Designing a minibinder against a Pseudomonas putative transcriptional regulator with an HlxR HTH motif

Target sequence: MGILHALGVYGTMRHAEIKRQMRGVTQRMLTKTLRSLERDGLLIRREFGEVPPRVEYELTPLGMGLLVRMSPVWTWVVENVDDIRKARRAFDSQVDQKPSWQVPTPMAVDSEVP

Starting binder: SKKERRAQYLMYAAIFAKLALLIASGELEDFVREDEEDEEEVEEAKKEAIELFLKTAKFMWENRKEYIELFKELRN

Predicted structure:
């Protein structure tokens, strides 16, 4: 607990810095996502009465626990995303060429939980 | 600084994790619909969320050695 508390203090980041580093993404979606993390109790948002105003974010112990548990999942995703995209393109090319009356039933059944 | 870089890594990971959970649970559309009424705007917001997710995924992969060390430190 003491170590996690100390690391929590060191784990803060300014909102303006996050915005600067995330070129090419919309600010509304970034802000919305950060607000959702706060709402879920995974993040603490702090406002400081400076001019201009400063906003900082810090992960909670719950948020840190989530990240530790998620790291194997994101590694798998990054390693396989290109292969997944290739498979999707191949599937989409076949669907465009299939007769419509043959498509709806056999392939969808395989993905259902019986 | 070292502190600032750690904060950067943690924020990218938090954003990644939130979006990954929404995507995996099938809740991404509901998430974006909170602020959108028009079907065209919903589709655009979904693309924006996916772009943010992929950007954070790429950043975390590029810095994977640093993330491994950081997560070890946090567990201990």

The structures here were computed, and each binding outcome is a prediction drawn from the modeled interface, not a measurement.

1. Changing binder Tyr12 to His and Ala45 to Ser increased predicted affinity. His12, in helix 1, still packed against target Gln21 and Met22, although it lost the tyrosine's hydrogen bond to the Gln21 backbone. In helix 3, Ala45 had only grazed target Arg28 and Met29, whereas serine hydrogen-bonded to Arg28. That polar contact may have helped, but neither mutation was tested alone. This mutant became the best design so far.

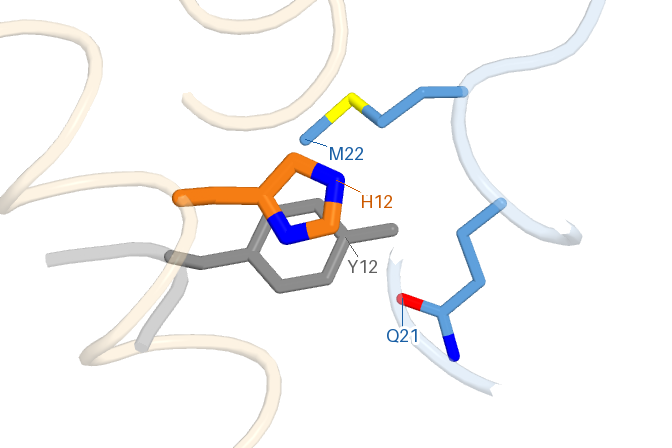
Binder Tyr12 to His beside target Gln21 and Met22, with the old side chain gray, the new one orange and target residues blue. Throughout, dashed lines are the polar contacts of just the one model drawn; the discussion ignores those that don't recur across predictions.

2. Reverting binder His12 to Tyr, together with Ala13 to Gly, decreased predicted affinity. Tyrosine recovered its hydrogen bond to the target's Gln21 backbone, but glycine gave up most of alanine's contact with target Leu67. Glycine also tends to destabilize helices, which may have added to the cost. Neither mutation was kept.

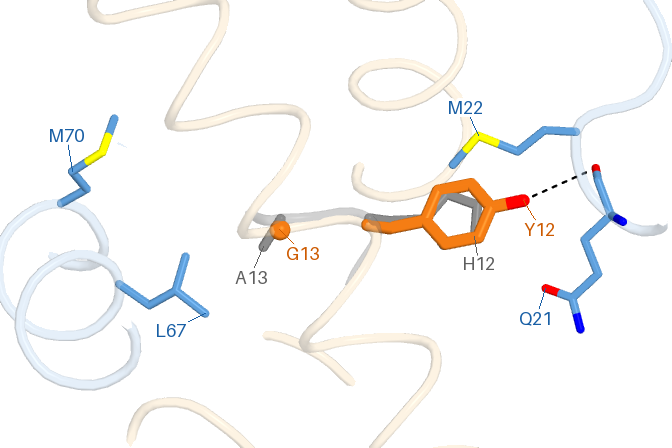
Binder His12 to Tyr and Ala13 to Gly, with target Gln21, Met22, Leu67 and Met70.

3. With binder Ile68 to Tyr and Leu74 to Phe, predicted affinity decreased sharply. Ile68 had rested on target Val78, while tyrosine found no stable partner. Phe74 kept target Tyr10 and Met64 but traded Val68 for Val9. The rings may have fitted these hydrophobic patches less well than the smaller aliphatic side chains, and the mutant was dropped.

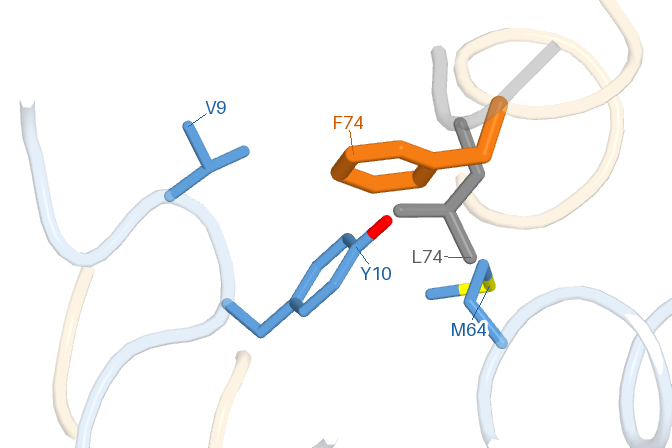
Binder Leu74 to Phe near target Val9, Tyr10 and Met64, with the old binder overlaid on the new pose.

4. Binder Lys3 to Gln and Lys18 to Asn lowered predicted affinity. Asn18 preserved the hydrogen bond to target Ser36 and the packing on Leu37, but this shorter, neutral residue could not replace lysine's salt bridge with target Asp40. Gln3 kept target Val9 and lost Gly11. The missing charge pair was a plausible cause, though not isolated. Both lysines stayed.

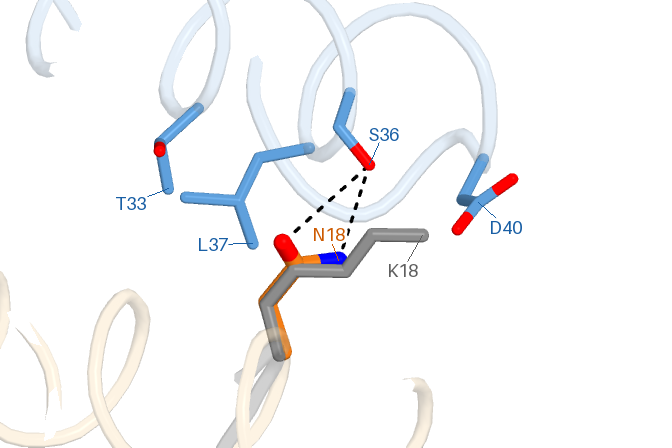
Binder Lys18 to Asn among target Thr33, Ser36, Leu37 and Asp40.

5. Predicted affinity decreased with binder Ile15 to Met and Glu51 to Asp. Methionine reached target Met22, Leu30 and Thr33 as well as isoleucine's partner, Leu34. However, binder Leu52 lost target Met29 and Leu30, so the longer side chain may have disturbed existing packing. Asp51 also lost glutamate's faint contact with target Gly24 and Val25. The pair was discarded.

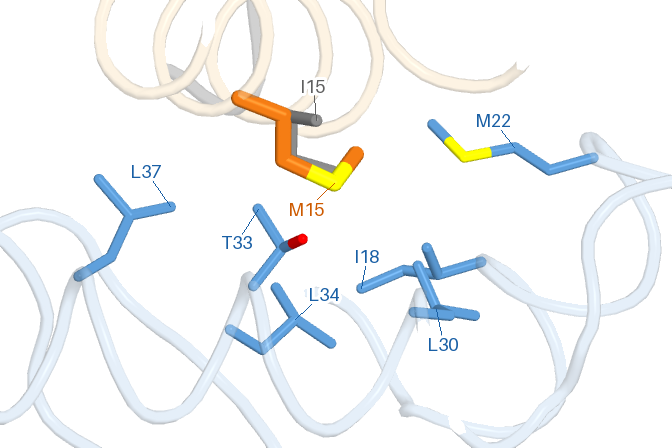
Binder Ile15 to Met, surrounded by target Met22, Leu30, Thr33 and Leu34.

6. Binder Phe31 to Met and Asp35 to Glu, both in helix 2, produced a large decrease in predicted affinity. Phe31 had packed against target Lys32 and Ser36, with its backbone hydrogen-bonded to Lys32. Methionine kept only the Lys32 packing, although binder Val32 picked up a backbone bond. Binder Glu34 and Glu35 both left target Lys32 for salt bridges with Arg35. The original arrangement around that lysine seemed preferable, and it was retained.

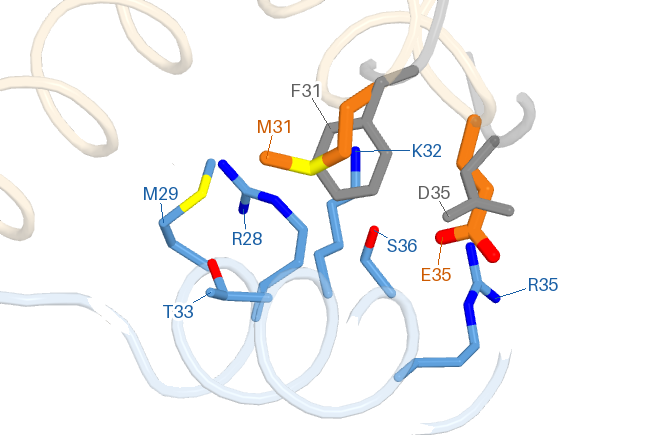
Binder Phe31 to Met and Asp35 to Glu, facing target Lys32, Arg35 and Ser36.

7. Mutating binder Lys55 to Ser and Glu73 to Met left predicted affinity about the same. Lys55 had lain against target Met22 and Val25 and hydrogen-bonded to the Arg23 backbone, whereas serine only brushed Val25. Met73 lost glutamate's hydrogen bond to target Tyr10. These contacts apparently contributed little, perhaps because water competes well for such polar groups. The best design so far was unchanged.

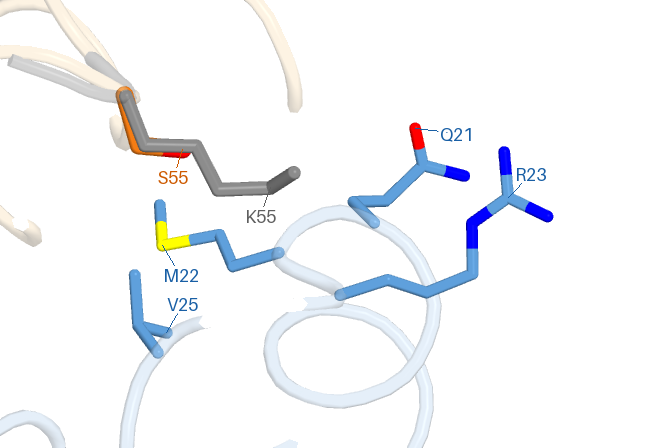
Binder Lys55 to Ser next to target Met22, Arg23 and Val25.

8. For binder Leu19 to Phe with Leu52 to Arg, predicted affinity fell steeply. The mutant could not be placed reliably on the target, so its contacts could not be interpreted. Previously, Leu19 had touched target Thr33, and Leu52 had sat among target Met22, Val25, Met29, Leu30 and Thr33. Burying a charge in that largely nonpolar patch would probably be costly, though the bulkier Phe19 may have contributed. Both leucines were retained.

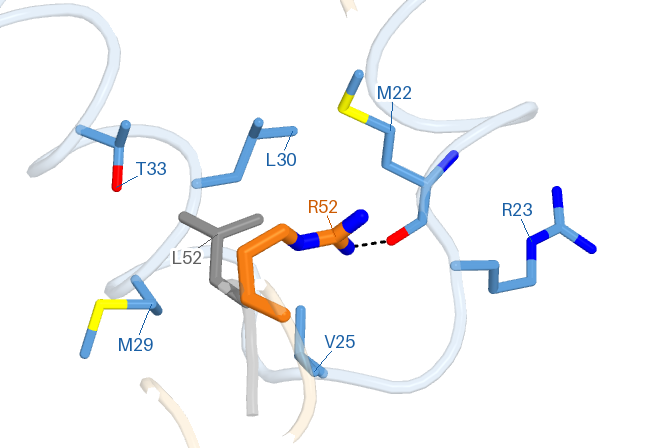
Binder Leu52 to Arg, shown with target Met22, Val25, Met29, Leu30 and Thr33.

9. Binder Ala14 to Leu and Leu74 to Ile raised predicted affinity. Ala14, in helix 1, had reached only target Leu37. Leucine added target Leu42, Leu43, Leu59 and Leu67, apparently filling a hydrophobic pocket too roomy for a methyl group. Ile74 kept target Tyr10, Met64 and Val68 and gained Leu67, so it may have helped too. Both mutations joined His12 and Ser45 in the best design so far.

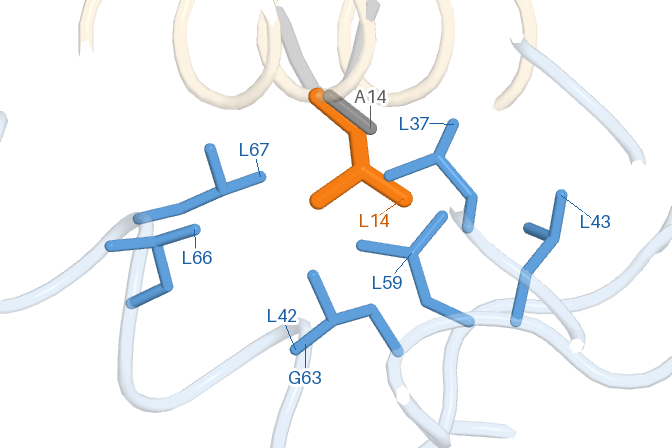
Binder Ala14 to Leu amid target Leu37, Leu42, Leu43, Leu59 and Leu67.

10. Predicted affinity hardly moved with binder Leu19 to Pro and Arg64 to Lys. Lysine packed against target Trp74 and Val78 as arginine had, plausibly because both offer a long aliphatic stem. Proline lost leucine's contact with target Thr33. It usually strains a helix as well, and the contacts did not explain why it was tolerated here. Neither mutation was carried forward.

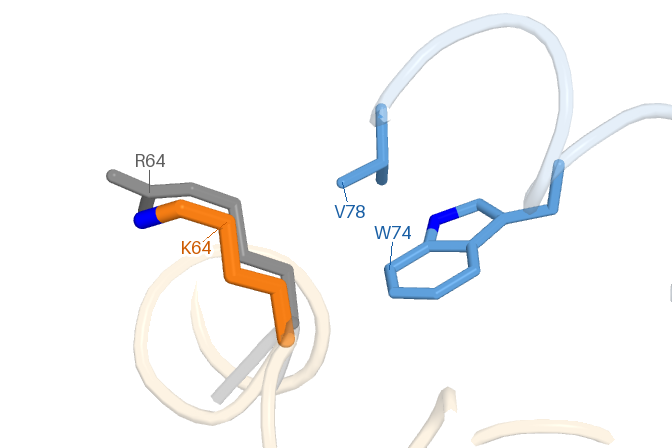
Binder Arg64 to Lys alongside target Trp74 and Val78.

11. The mutant combining binder Ala7 to Thr and Glu48 to Ser showed decreased predicted affinity. Thr7 added a hydrogen bond to the target's Tyr10 backbone and packing on Gly11 and Thr12. Ser48 still hydrogen-bonded to target Thr26 and touched Met29, but the salt bridge with Arg28 was gone. That loss may have outweighed the gains, or threonine may itself have fitted poorly. The mutant was set aside.

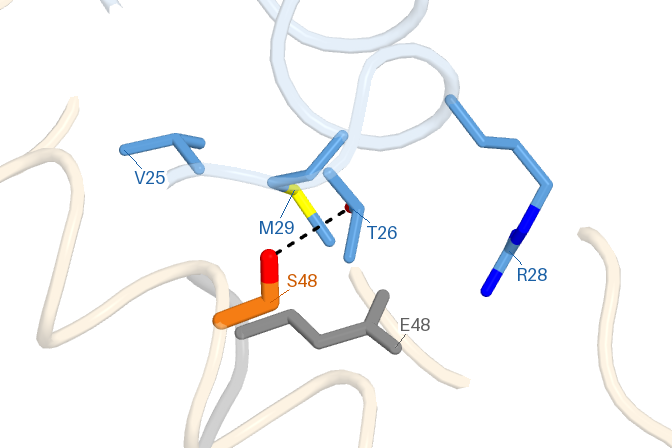
Binder Glu48 to Ser near target Thr26, Arg28 and Met29.

12. Binder Glu4 to Tyr and Leu10 to Phe brought a decrease in predicted affinity. Glu4 had scarcely reached the target, whereas tyrosine packed on its Met13 and hydrogen-bonded to its Glu17. Phe10 kept leucine's target partners, Tyr10, Leu59, Met64 and Leu67. These local contacts did not explain the result, although farther away binder Leu21 lost target Leu66 and binder Leu52 lost target Met29. Neither ring was adopted.

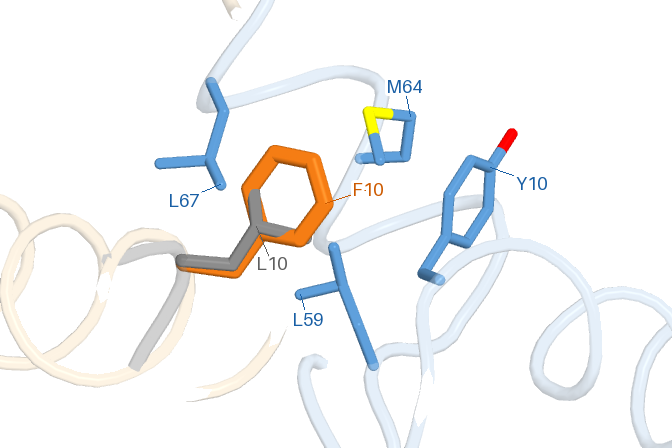
Binder Leu10 to Phe against target Tyr10, Leu59, Met64 and Leu67.

13. After binder Met11 to Tyr and Ile68 to Trp, predicted affinity decreased greatly. Tyr11 made hydrogen bonds to the target backbone at Gly11, Tyr57, Glu58 and Leu59, but lost methionine's packing on Leu43. Trp68 kept target Val78, added Thr75 and hydrogen-bonded to Glu79. The new contacts gave no clear account of the drop; crowding or the cost of burying polar groups may have offset them. Both mutations were discarded.

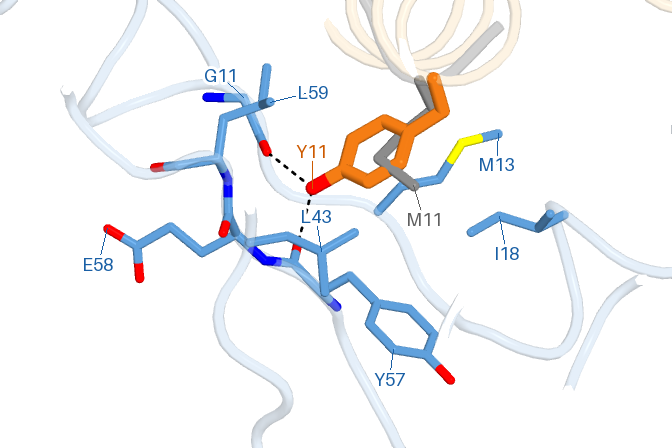
Binder Met11 to Tyr, with target Gly11, Met13, Leu43, Tyr57, Glu58 and Leu59.

14. Pairing binder Val32 to Arg with Asp35 to Tyr cut predicted affinity substantially. Tyr35 lay against target Lys32 and Arg35 but could not reproduce aspartate's salt bridge with Lys32. Binder Arg32 made no lasting contact, where valine had made marginal ones. Removing an acid and adding a base probably suited this positively charged stretch of the target poorly. The mutant was not kept.

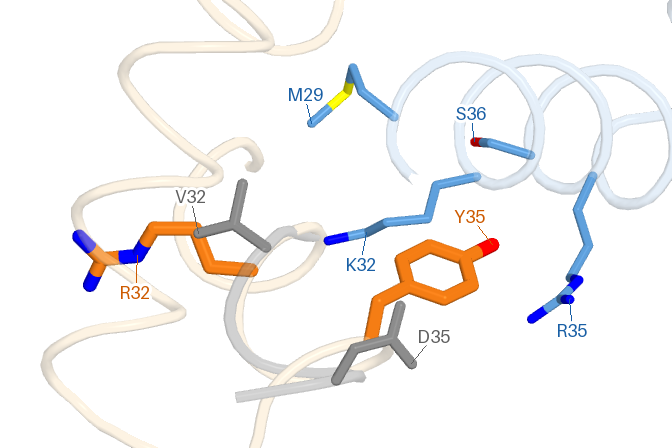
Binder Asp35 to Tyr and Val32 to Arg, opposite target Met29, Lys32, Arg35 and Ser36.

15. Predicted affinity went down with binder Ala7 to Glu and Glu51 to Asp. Glu7 exchanged alanine's contact with target Met13 for Gly11 and Thr12, including a hydrogen bond to the Thr12 backbone. Meanwhile, binder Leu10, Met11 and His12 lost target Tyr10, Tyr57 and Gln21, respectively, suggesting that helix 1 had shifted. Asp51 again had no stable partner and may have shared the blame. The earlier residues stayed.

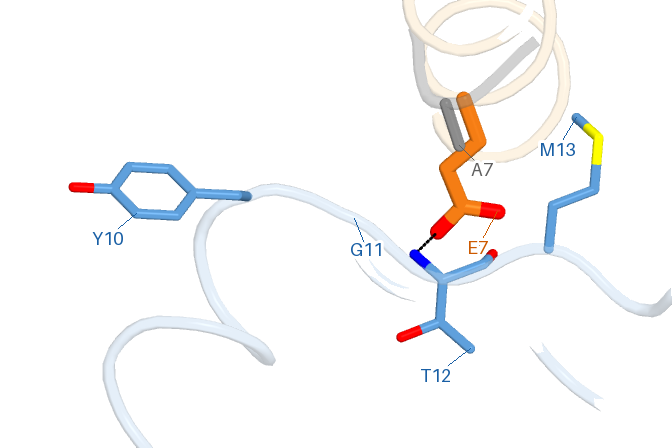
Binder Ala7 to Glu beside target Tyr10, Gly11, Thr12 and Met13.

16. Binder Ala13 to Glu with Leu14 to Ala gave a large decrease in predicted affinity. Ala14 only skimmed the pocket that leucine had filled. Glu13 touched target Leu67 and Met70, putting a charged residue against a nonpolar surface, and binder Ala17 and Leu21 both lost target Leu66. Either mutation could have hurt, and neither was retained.

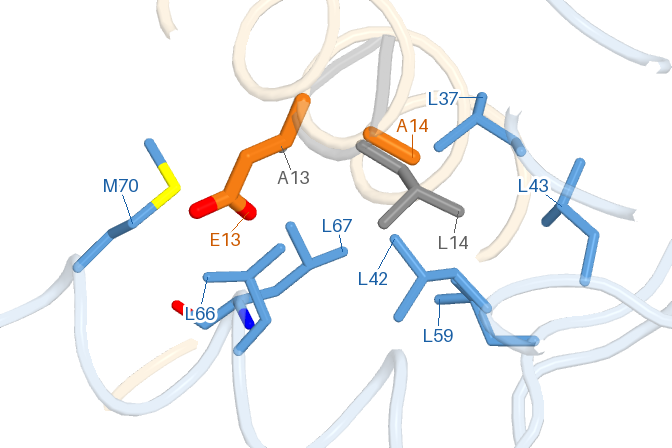
Binder Leu14 to Ala and Ala13 to Glu, with target Leu37, Leu59, Leu66, Leu67 and Met70.

17. When binder Gln8 to Glu accompanied Leu14 to Ala, predicted affinity decreased. Glu8 kept target Met13 and Gln21 and added a hydrogen bond to Gln21, while Ala14 again left the leucine pocket mostly empty. Lost packing was therefore the likelier cause. The steeper fall in the previous mutant suggested an extra penalty from Glu13, although Leu14 to Ala was never tested alone. This pair was also dropped.

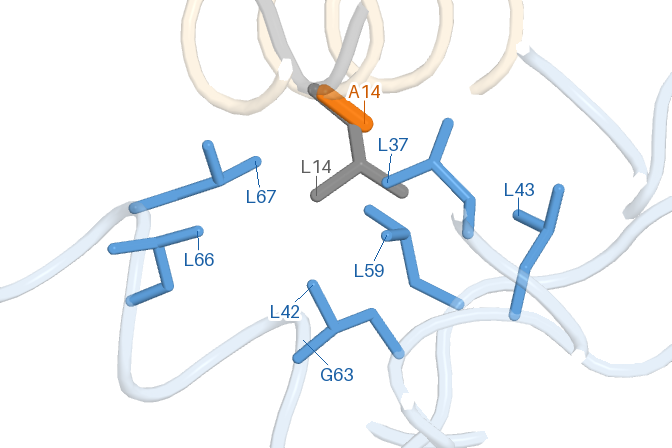
Binder Leu14 to Ala among target Leu37, Leu42, Leu43, Leu59 and Leu67.

The best design overall was mutant 9, carrying Tyr12 to His, Ala14 to Leu, Ala45 to Ser and Leu74 to Ile. Its predicted affinity was far higher than the starting binder's, and its interface was modeled with confidence.

Final binder: SKKERRAQYLMHALIFAKLALLIASGELEDFVREDEEDEEEVEESKKEAIELFLKTAKFMWENRKEYIELFKEIRN

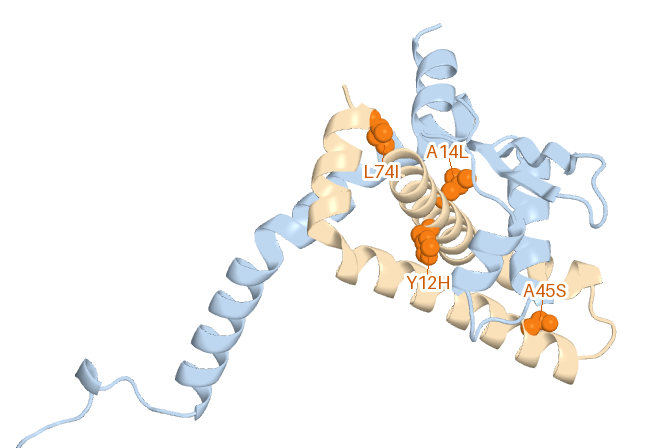
The final complex, with the target pale blue, the binder pale orange and side chains that differ from the start as orange spheres.

Against this target, the predictions favored a hydrophobic center built mainly from aliphatic side chains. The best-supported choice was binder Leu14, in the pocket formed by target Leu37, Leu42, Leu43, Leu59 and Leu67. Binder Leu10, Met11 and Ile15 packed around it, with alanine favored at positions 7 and 13 and histidine retained at 12. On helix 3, binder Leu52 covered the patch around target Met22 and Leu30, binder Ile68 met target Val78, and binder Ile74 met target Met64, Leu67 and Val68.

Around that center, the predictions favored complementary polar groups: binder Lys18 for target Asp40, binder Glu34 and Asp35 for target Lys32, and binder Glu48 and Ser45 for target Arg28. Binder Phe31 supplied an aromatic contact with target Lys32 and Ser36, while binder positions 55, 64 and 73 appeared more forgiving.

Because the mutations came in pairs, these preferences remain inferences. The predictions argued against aromatic replacements at binder positions 10, 11, 68 and 74, charges at 13 or 52, shrinking Leu14, and removing the salt bridges at 18, 35 or 48. Extra hydrogen bonds often failed to raise predicted affinity when existing packing or charge pairing was lost along the way.